The starting design is a minibinder of 63 residues, with two helices joined by a short loop and a lysine-rich tail. The prediction finds no reliable way to seat it on its target, the hydrogenase maturation nickel metallochaperone HypA from Thermoplasmata.

Target sequence: MHYHVPASEEIVVAIYKALKKHGTIDSQTKMRDMVMEELHMLDRKYRVSPQRVRKLAVKAGFIRMEIKSREGEGEISRCPVCNSKLKKIKNFSLWGKQVIIGYRCPVCNYKSGVKKQIPTRYIFHLNEGSDGSNDPMEIIIK

Starting design: EEEEVKKAKKEFKKLLKKWRKSGGFSIADIKALAAAWDKVMRAIKRLKKAKKKKKKKKKKMKK

Computed backbone of the complex, before any changes:
Amino acid sequence: MHYHVPASEEIVVAIYKALKKHGTIDSQTKMRDMVMEELHMLDRKYRVSPQRVRKLAVKAGFIRMEIKSREGEGEISRCPVCNSKLKKIKNFSLWGKQVIIGYRCPVCNYKSGVKKQIPTRYIFHLNEGSDGSNDPMEIIIK
Amino acid sequence: EEEEVKKAKKEFKKLLKKWRKSGGFSIADIKALAAAWDKVMRAIKRLKKAKKKKKKKKKKMKK
């Protein structure tokens, strides 16, 4: 059986429609299911992964993403949201040495401290903003 | 009924092609596409209601 792949633009519109209809959606799987409900009105053969929905939602300007996580062990190298390589945030100590104070994602607005975070749940909030809704996508780690 | 659905689908696809050419995720464009999407859904709903009403009429006339 051949499934169809929706365009990224269709998925982004479906994410918007799902959030307008249901309000806050409190899991990646629920987000995909509600997006699929909207997409199936266009084409019943459309399929989309929860990961693709999350990655597109991160880039959209109308979403505030809340991440529940726990502290993990190991190196901090990849964004837990989009899997892009993280960049180190450095500052000078009083001794003039550069120290790492955190990490940021150059693709999305994810920021972390020095401790590794392992996501346990992704929560999607509608964030339409008023005039000039140019606020970057908010990612809140708890 | 069927013409309304065809018209709404054509408008939606036209807006989608325009958005792809712009290469961005504009919030204004997303809202316009969502509105066009809603027009398609309303047209389909009206078409389904019209077909259901015609089927009920045919069954009553036969009985």

Every structure and outcome here is computed, with the verdicts coming from prediction and not from experiment. Each mutant is built on the running best, initially the starting design, and compared with it.

The first mutant carries D38E in the binder's second helix, where the aspartate has no assignable partners. Computed binding is essentially unchanged, and the starting design stays. Lengthening the acidic side chain leaves the placement as uncertain as before.

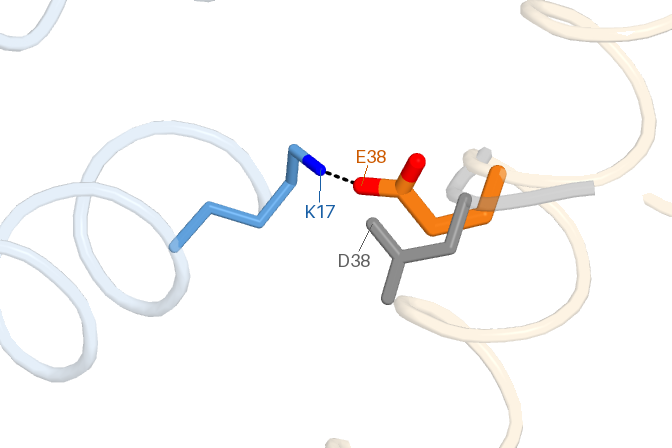
D38E is shown near target K17, with the old side chain in gray, the new one in orange and target residues in blue. Each close-up shows one of several predicted models, with close polar atoms joined by dashes; a bond that most other predictions lack is treated as absent in the text.

R20K/F25M/I27L alters the first helix, the loop and the second helix, respectively, again at residues with no trustworthy contacts. The mutant outperforms the start in silico and becomes the running best. A defined pose emerges, with binder K20 against target E9 and binder L27 against target Y16 and E128, while M25 has no consistent partner. Leucine may fit the surface by the tyrosine better than isoleucine does, but the credit cannot be divided among the substitutions.

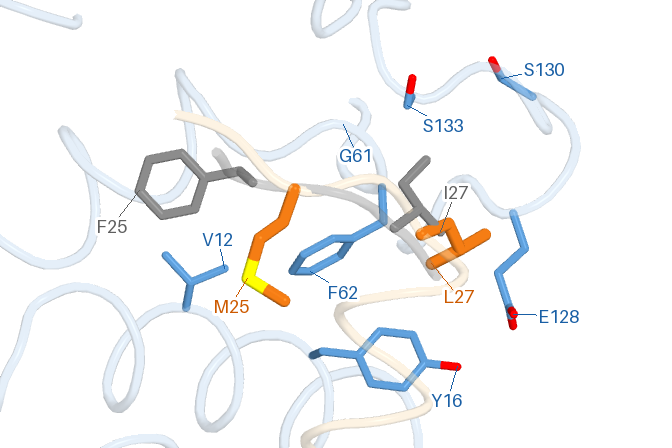
I27L and F25M are shown with target residues including V12, Y16, F62 and E128.

In the second helix, binder K31 lies against target Y16 and forms a salt bridge with target E128. With K31F, computed binding goes down, and the substitution is dropped. The binder no longer has a dependable placement. Phenylalanine cannot pair with the glutamate, and its rigid ring may be awkward where a flexible chain lay beside the tyrosine.

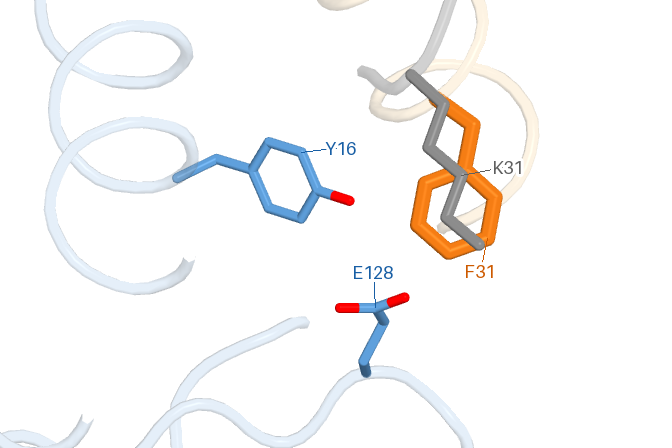
K31F is shown with target Y16 and E128.

W37A replaces a second-helix tryptophan that spreads across target V13, A14, K17, E38, L39 and L42. The result is a predicted loss, so the tryptophan stays. The pose becomes uncertain, probably because a methyl group leaves bare most of the surface that the ring covered.

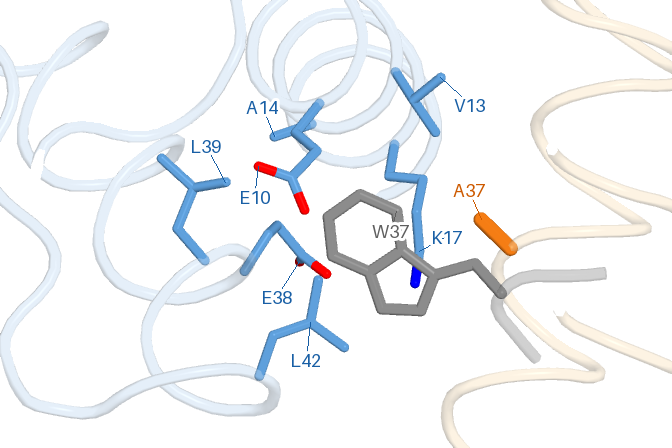
W37A is shown with target residues including V13, K17, E38 and L42.

W19Y/L27A/I30S involves both helices. Binder W19 touches target E9 and V12, L27 touches target Y16 and E128, and I30 rests on target Y16 and F62. This mutant underperforms in silico and is set aside. No reliable pose remains. Shortening the leucine and making the isoleucine small and polar plausibly strips cover from the target's aromatic rings, although the tyrosine substitution may also contribute.

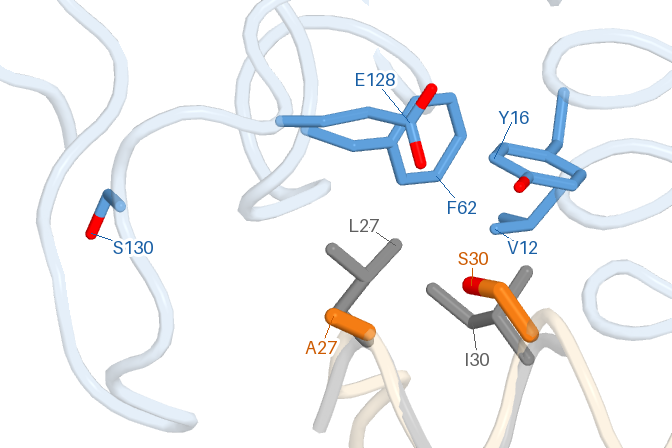
I30S and L27A, with the mutant laid onto the earlier design's pose, are shown near target V12, Y16, F62 and E128.

W19V changes that same first-helix tryptophan, the one against target E9 and V12, on its own. Computed binding goes up, making this the running best. The valine has no regular target contact, but binder M25 now reaches target V12, while binder L27 leaves target E128. Removing the bulky ring may let the loop settle closer, so a residue that touches the target is not necessarily helping.

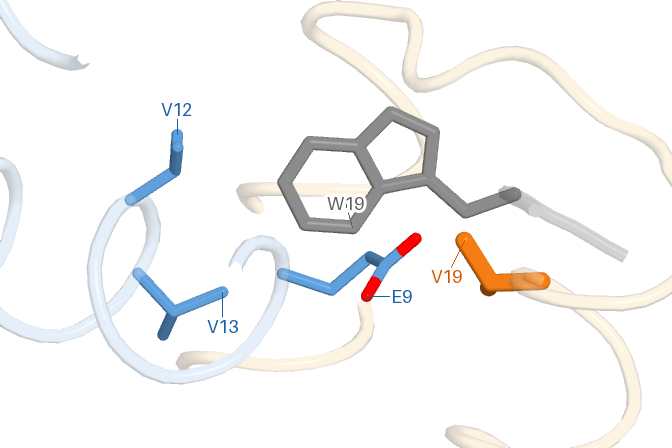
W19V is shown with target E9, V12 and V13.

Binder M25 in the loop now lies on target E9 and V12, and binder L27 on target F62. Replacing both in M25E/L27V brings a predicted loss, and neither substitution is kept. The glutamate finds no stable partner, and the valine touches target G61 and S130 instead of F62. A negative charge probably suits the neighborhood of target E9 and V12 poorly, and valine may be too short to cover the ring; either could be responsible.

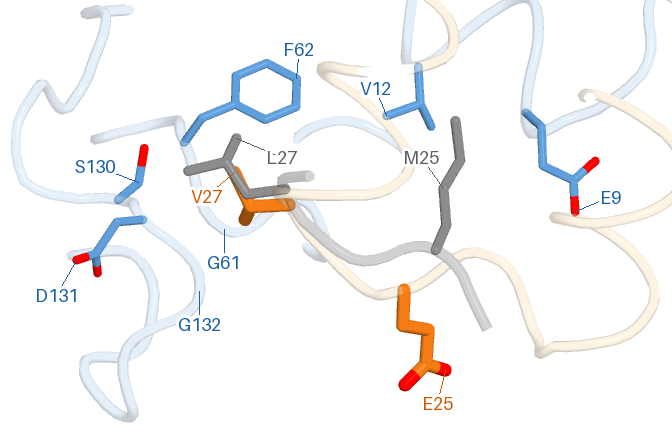
L27V and M25E are shown with target residues including E9, V12, G61, F62 and S130.

F12Y/L16G/D38S comes next. In the binder's first helix, F12 contacts target L42 and L16 contacts target E9 and E10; in the second, D38 makes a salt bridge with target K17. Computed binding falls steeply, and the running best stands. The model can no longer place the binder with confidence. Glycine removes a packing side chain and tends to destabilize helices, and serine gives up the charge pair, but the separate effects, including the tyrosine's, are unresolved.

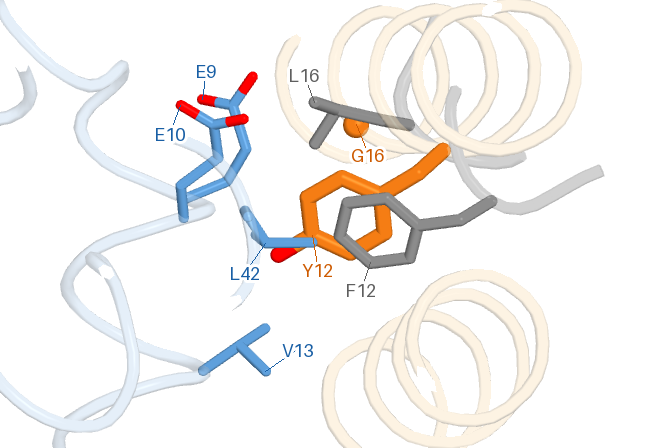
F12Y and L16G are shown with target E9, E10, V13 and L42.

L33Q changes a second-helix leucine that sits on target V13. The mutant underperforms in silico and is not retained. Glutamine still touches V13, so the likely difference is the quality of the contact: a polar amide gives up water against a valine that offers no hydrogen bond in return.

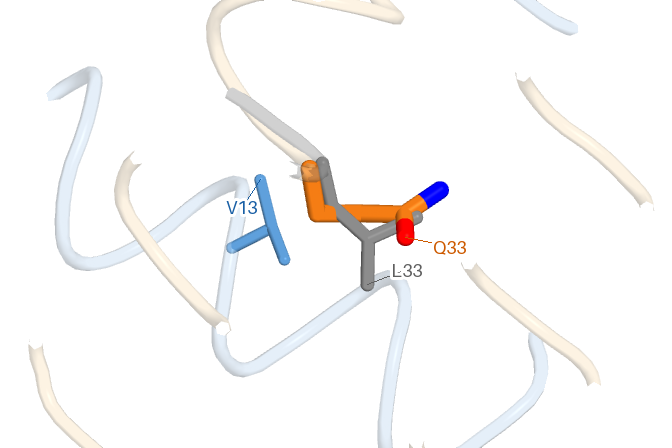
L33Q is shown with target V13.

K20E reverses the charge of the first-helix lysine lying against target E9. Computed binding holds about level, and the lysine remains. The glutamate also rests on E9, despite bringing like charges close together. Solvent may screen the repulsion; in any case, the prediction shows little need for a positive charge here.

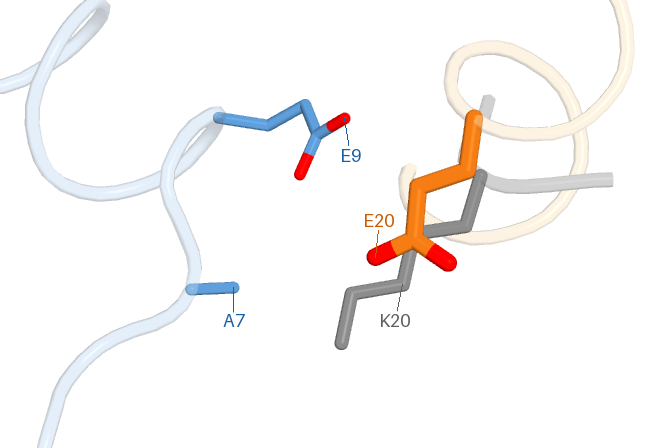
K20E is shown with target A7 and E9.

K31E reverses another charge, at a binder lysine that by now only grazes target Y16. There is neither a clear predicted gain nor a loss, so the running best is unchanged. The glutamate lies against Y16. In this background either flexible, charged side chain appears acceptable, whereas phenylalanine fared worse in an earlier one.

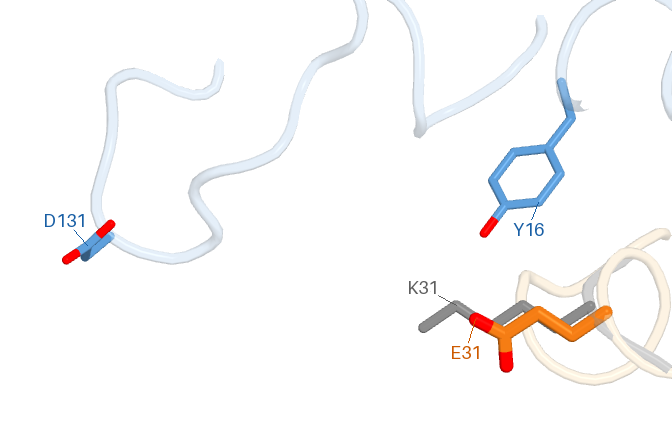
K31E is shown with target Y16 and D131.

In F12K/L33F, the binder residues replaced are the phenylalanine on target L42 and the leucine on target V13. Computed binding goes down, and the pair is discarded. Binder K12 keeps contact with L42 and forms a salt bridge with target E10, while F33 touches target E10 and V13, and binder L16 loses its contact with E10. The larger ring may crowd its neighbors, or lysine may cover L42 less well. A new salt bridge does not guarantee a better prediction.

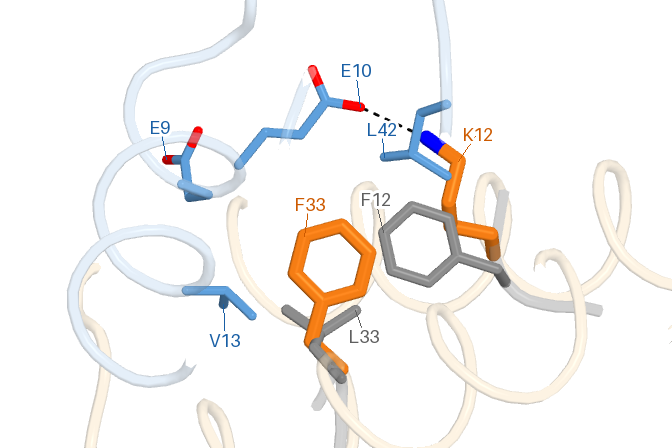
L33F and F12K are shown with target E9, E10, V13 and L42.

F12Y/W37H exchanges aromatic residues in both helices: binder F12 on target L42, and binder W37 on the broad patch that includes target V13, K17, E38 and L42. The mutant outperforms in silico and takes over as the running best. Y12 retains L42 and adds a hydrogen bond to target E10. H37 lies against target K17, E38 and L42 and hydrogen-bonds to the backbone of that E38, while binder A34 gains contact with target K17.

Both rings seem to combine packing with a well-placed polar group, which alanine at binder position 37 could not do, though neither substitution is tested alone. The presence of F12Y here also suggests that the steep loss with F12Y/L16G/D38S owed more to the other substitutions.

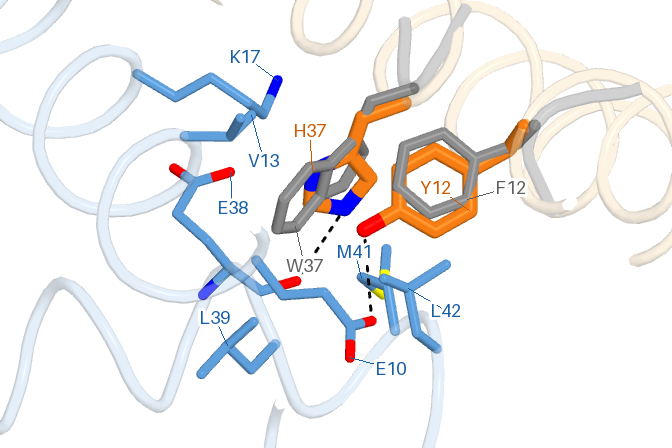
W37H and F12Y are shown with target residues including E10, K17, E38 and L42.

L16A/L33P replaces the binder leucines that rest on target E10 and V13, respectively. A large predicted loss follows, and both leucines stay. The alanine only brushes target E9, while the proline still meets V13. Binder K9 gains packing and a backbone hydrogen bond with target L42, and binder K13 pairs with target E10. However, binder Y12 loses its hydrogen bond to E10, M25 leaves target E9, and K31 leaves target Y16. Proline probably distorts the second helix, and the shortened side chain in the first may add to the rearrangement.

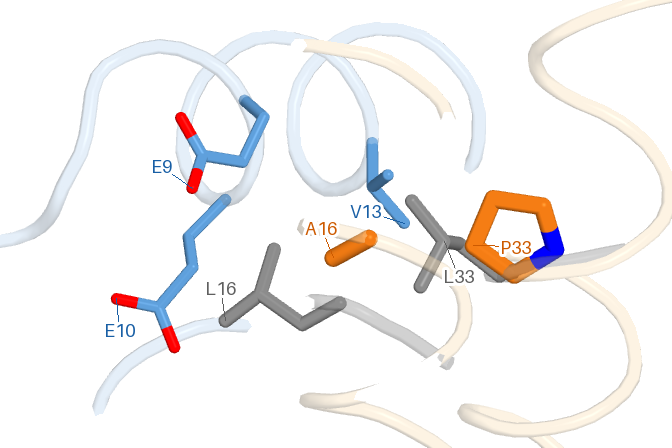
L16A and L33P are shown with target E9, E10 and V13.

E4A/K18R changes first-helix residues that have no persistent contact with the target. Computed binding stays much the same, and the substitutions are not carried forward. The new side chains also lack target partners, which probably explains the indifference.

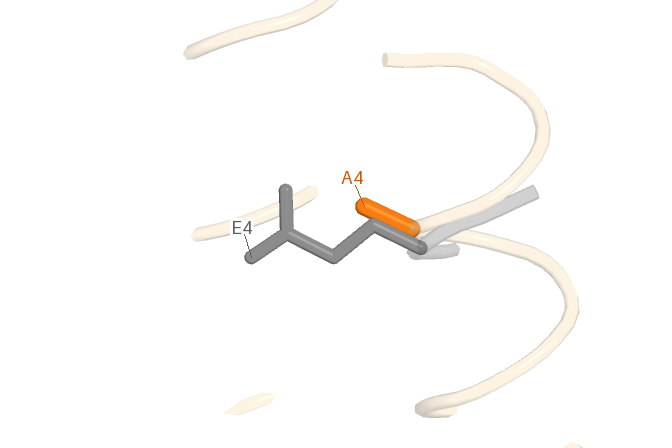
E4A is shown with no target residue close enough to be drawn.

M41E replaces a methionine in the binder's second helix that touches the target's own M41. The outcome is a predicted gain, and this mutant becomes the running best. The glutamate keeps that contact and forms salt bridges with target K17 and K21, which apparently outweigh its closeness to the like-charged target E38. Binder H37 adds a hydrogen bond to target K17 and contact with target M41, and binder K9 meets target L42. An acid appears well suited to this lysine-bearing edge of the site.

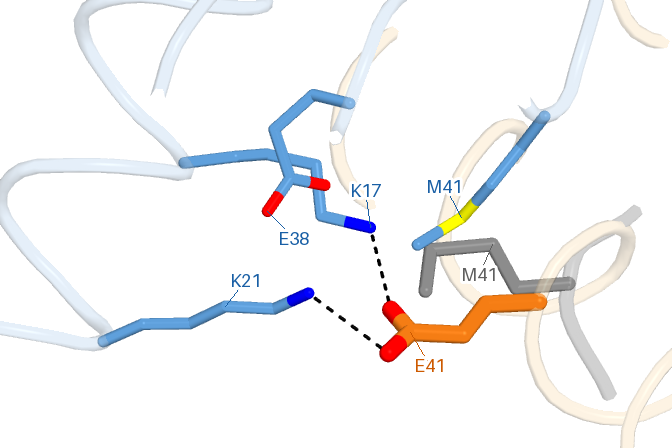
M41E is shown with target K17, K21, E38 and M41.

I44L swaps isomers farther along the second helix, where the isoleucine rests on target M41. In silico the mutant performs on a par with the running best, which is retained. Leucine touches the same methionine, suggesting that either branching pattern provides adequate nonpolar contact.

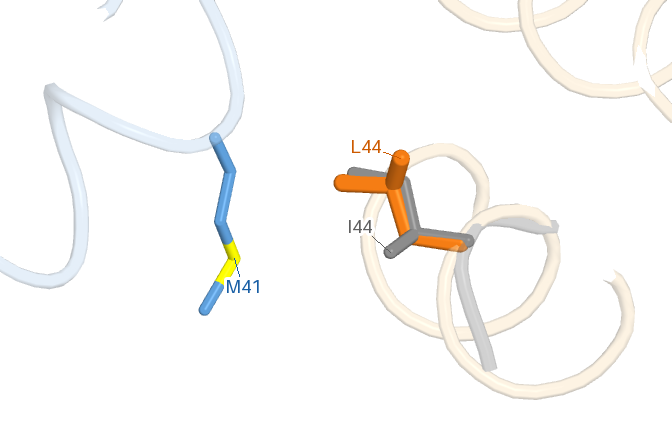
I44L is shown with target M41.

The best design overall is therefore F12Y/W19V/R20K/F25M/I27L/W37H/M41E. It far outperforms the start in silico and has a confidently predicted interface.

Final design: EEEEVKKAKKEYKKLLKKVKKSGGMSLADIKALAAAHDKVERAIKRLKKAKKKKKKKKKKMKK

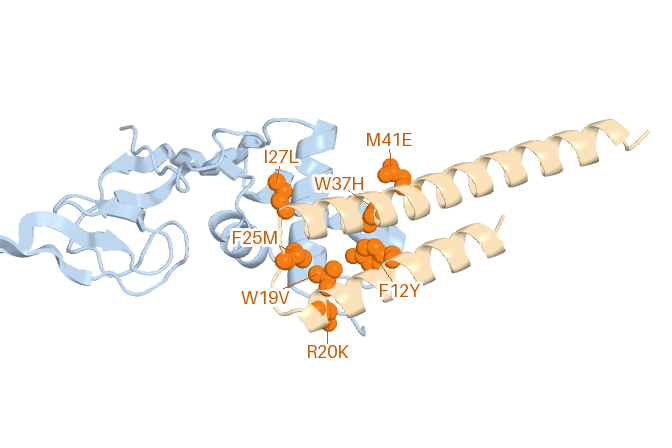
The whole final complex is shown with the target in pale blue, the binder in pale orange and the side chains that differ from the start as orange spheres.

On this target, the predictions favor a nonpolar center bordered by matched polar groups. Binder M25, L27, I30 and L33 cover target V12, V13, Y16 and F62, and the better designs keep medium-sized hydrophobic side chains there, as at binder L16 beside target E10. A34 sits close against target Y16 and K17, while V40 and I44 extend the packing to target L42 and M41. At binder positions 12 and 37, the favored pairing is tyrosine and histidine, rings that pack on target L42 while hydrogen-bonding to target E10, K17 and the E38 backbone. Acids at binder positions 38 and 41 complement target K17, with the latter also reaching K21.

The predictions prefer valine to tryptophan at binder position 19 and tolerate either charge at 20 and 31. They disfavor phenylalanine at 31, alanine at 37 and glutamine at 33. On the less direct evidence of combined substitutions, they also argue against shrinking binder residues 16, 27 and 30, placing an acid at 25, or putting glycine or proline within the contacting helices.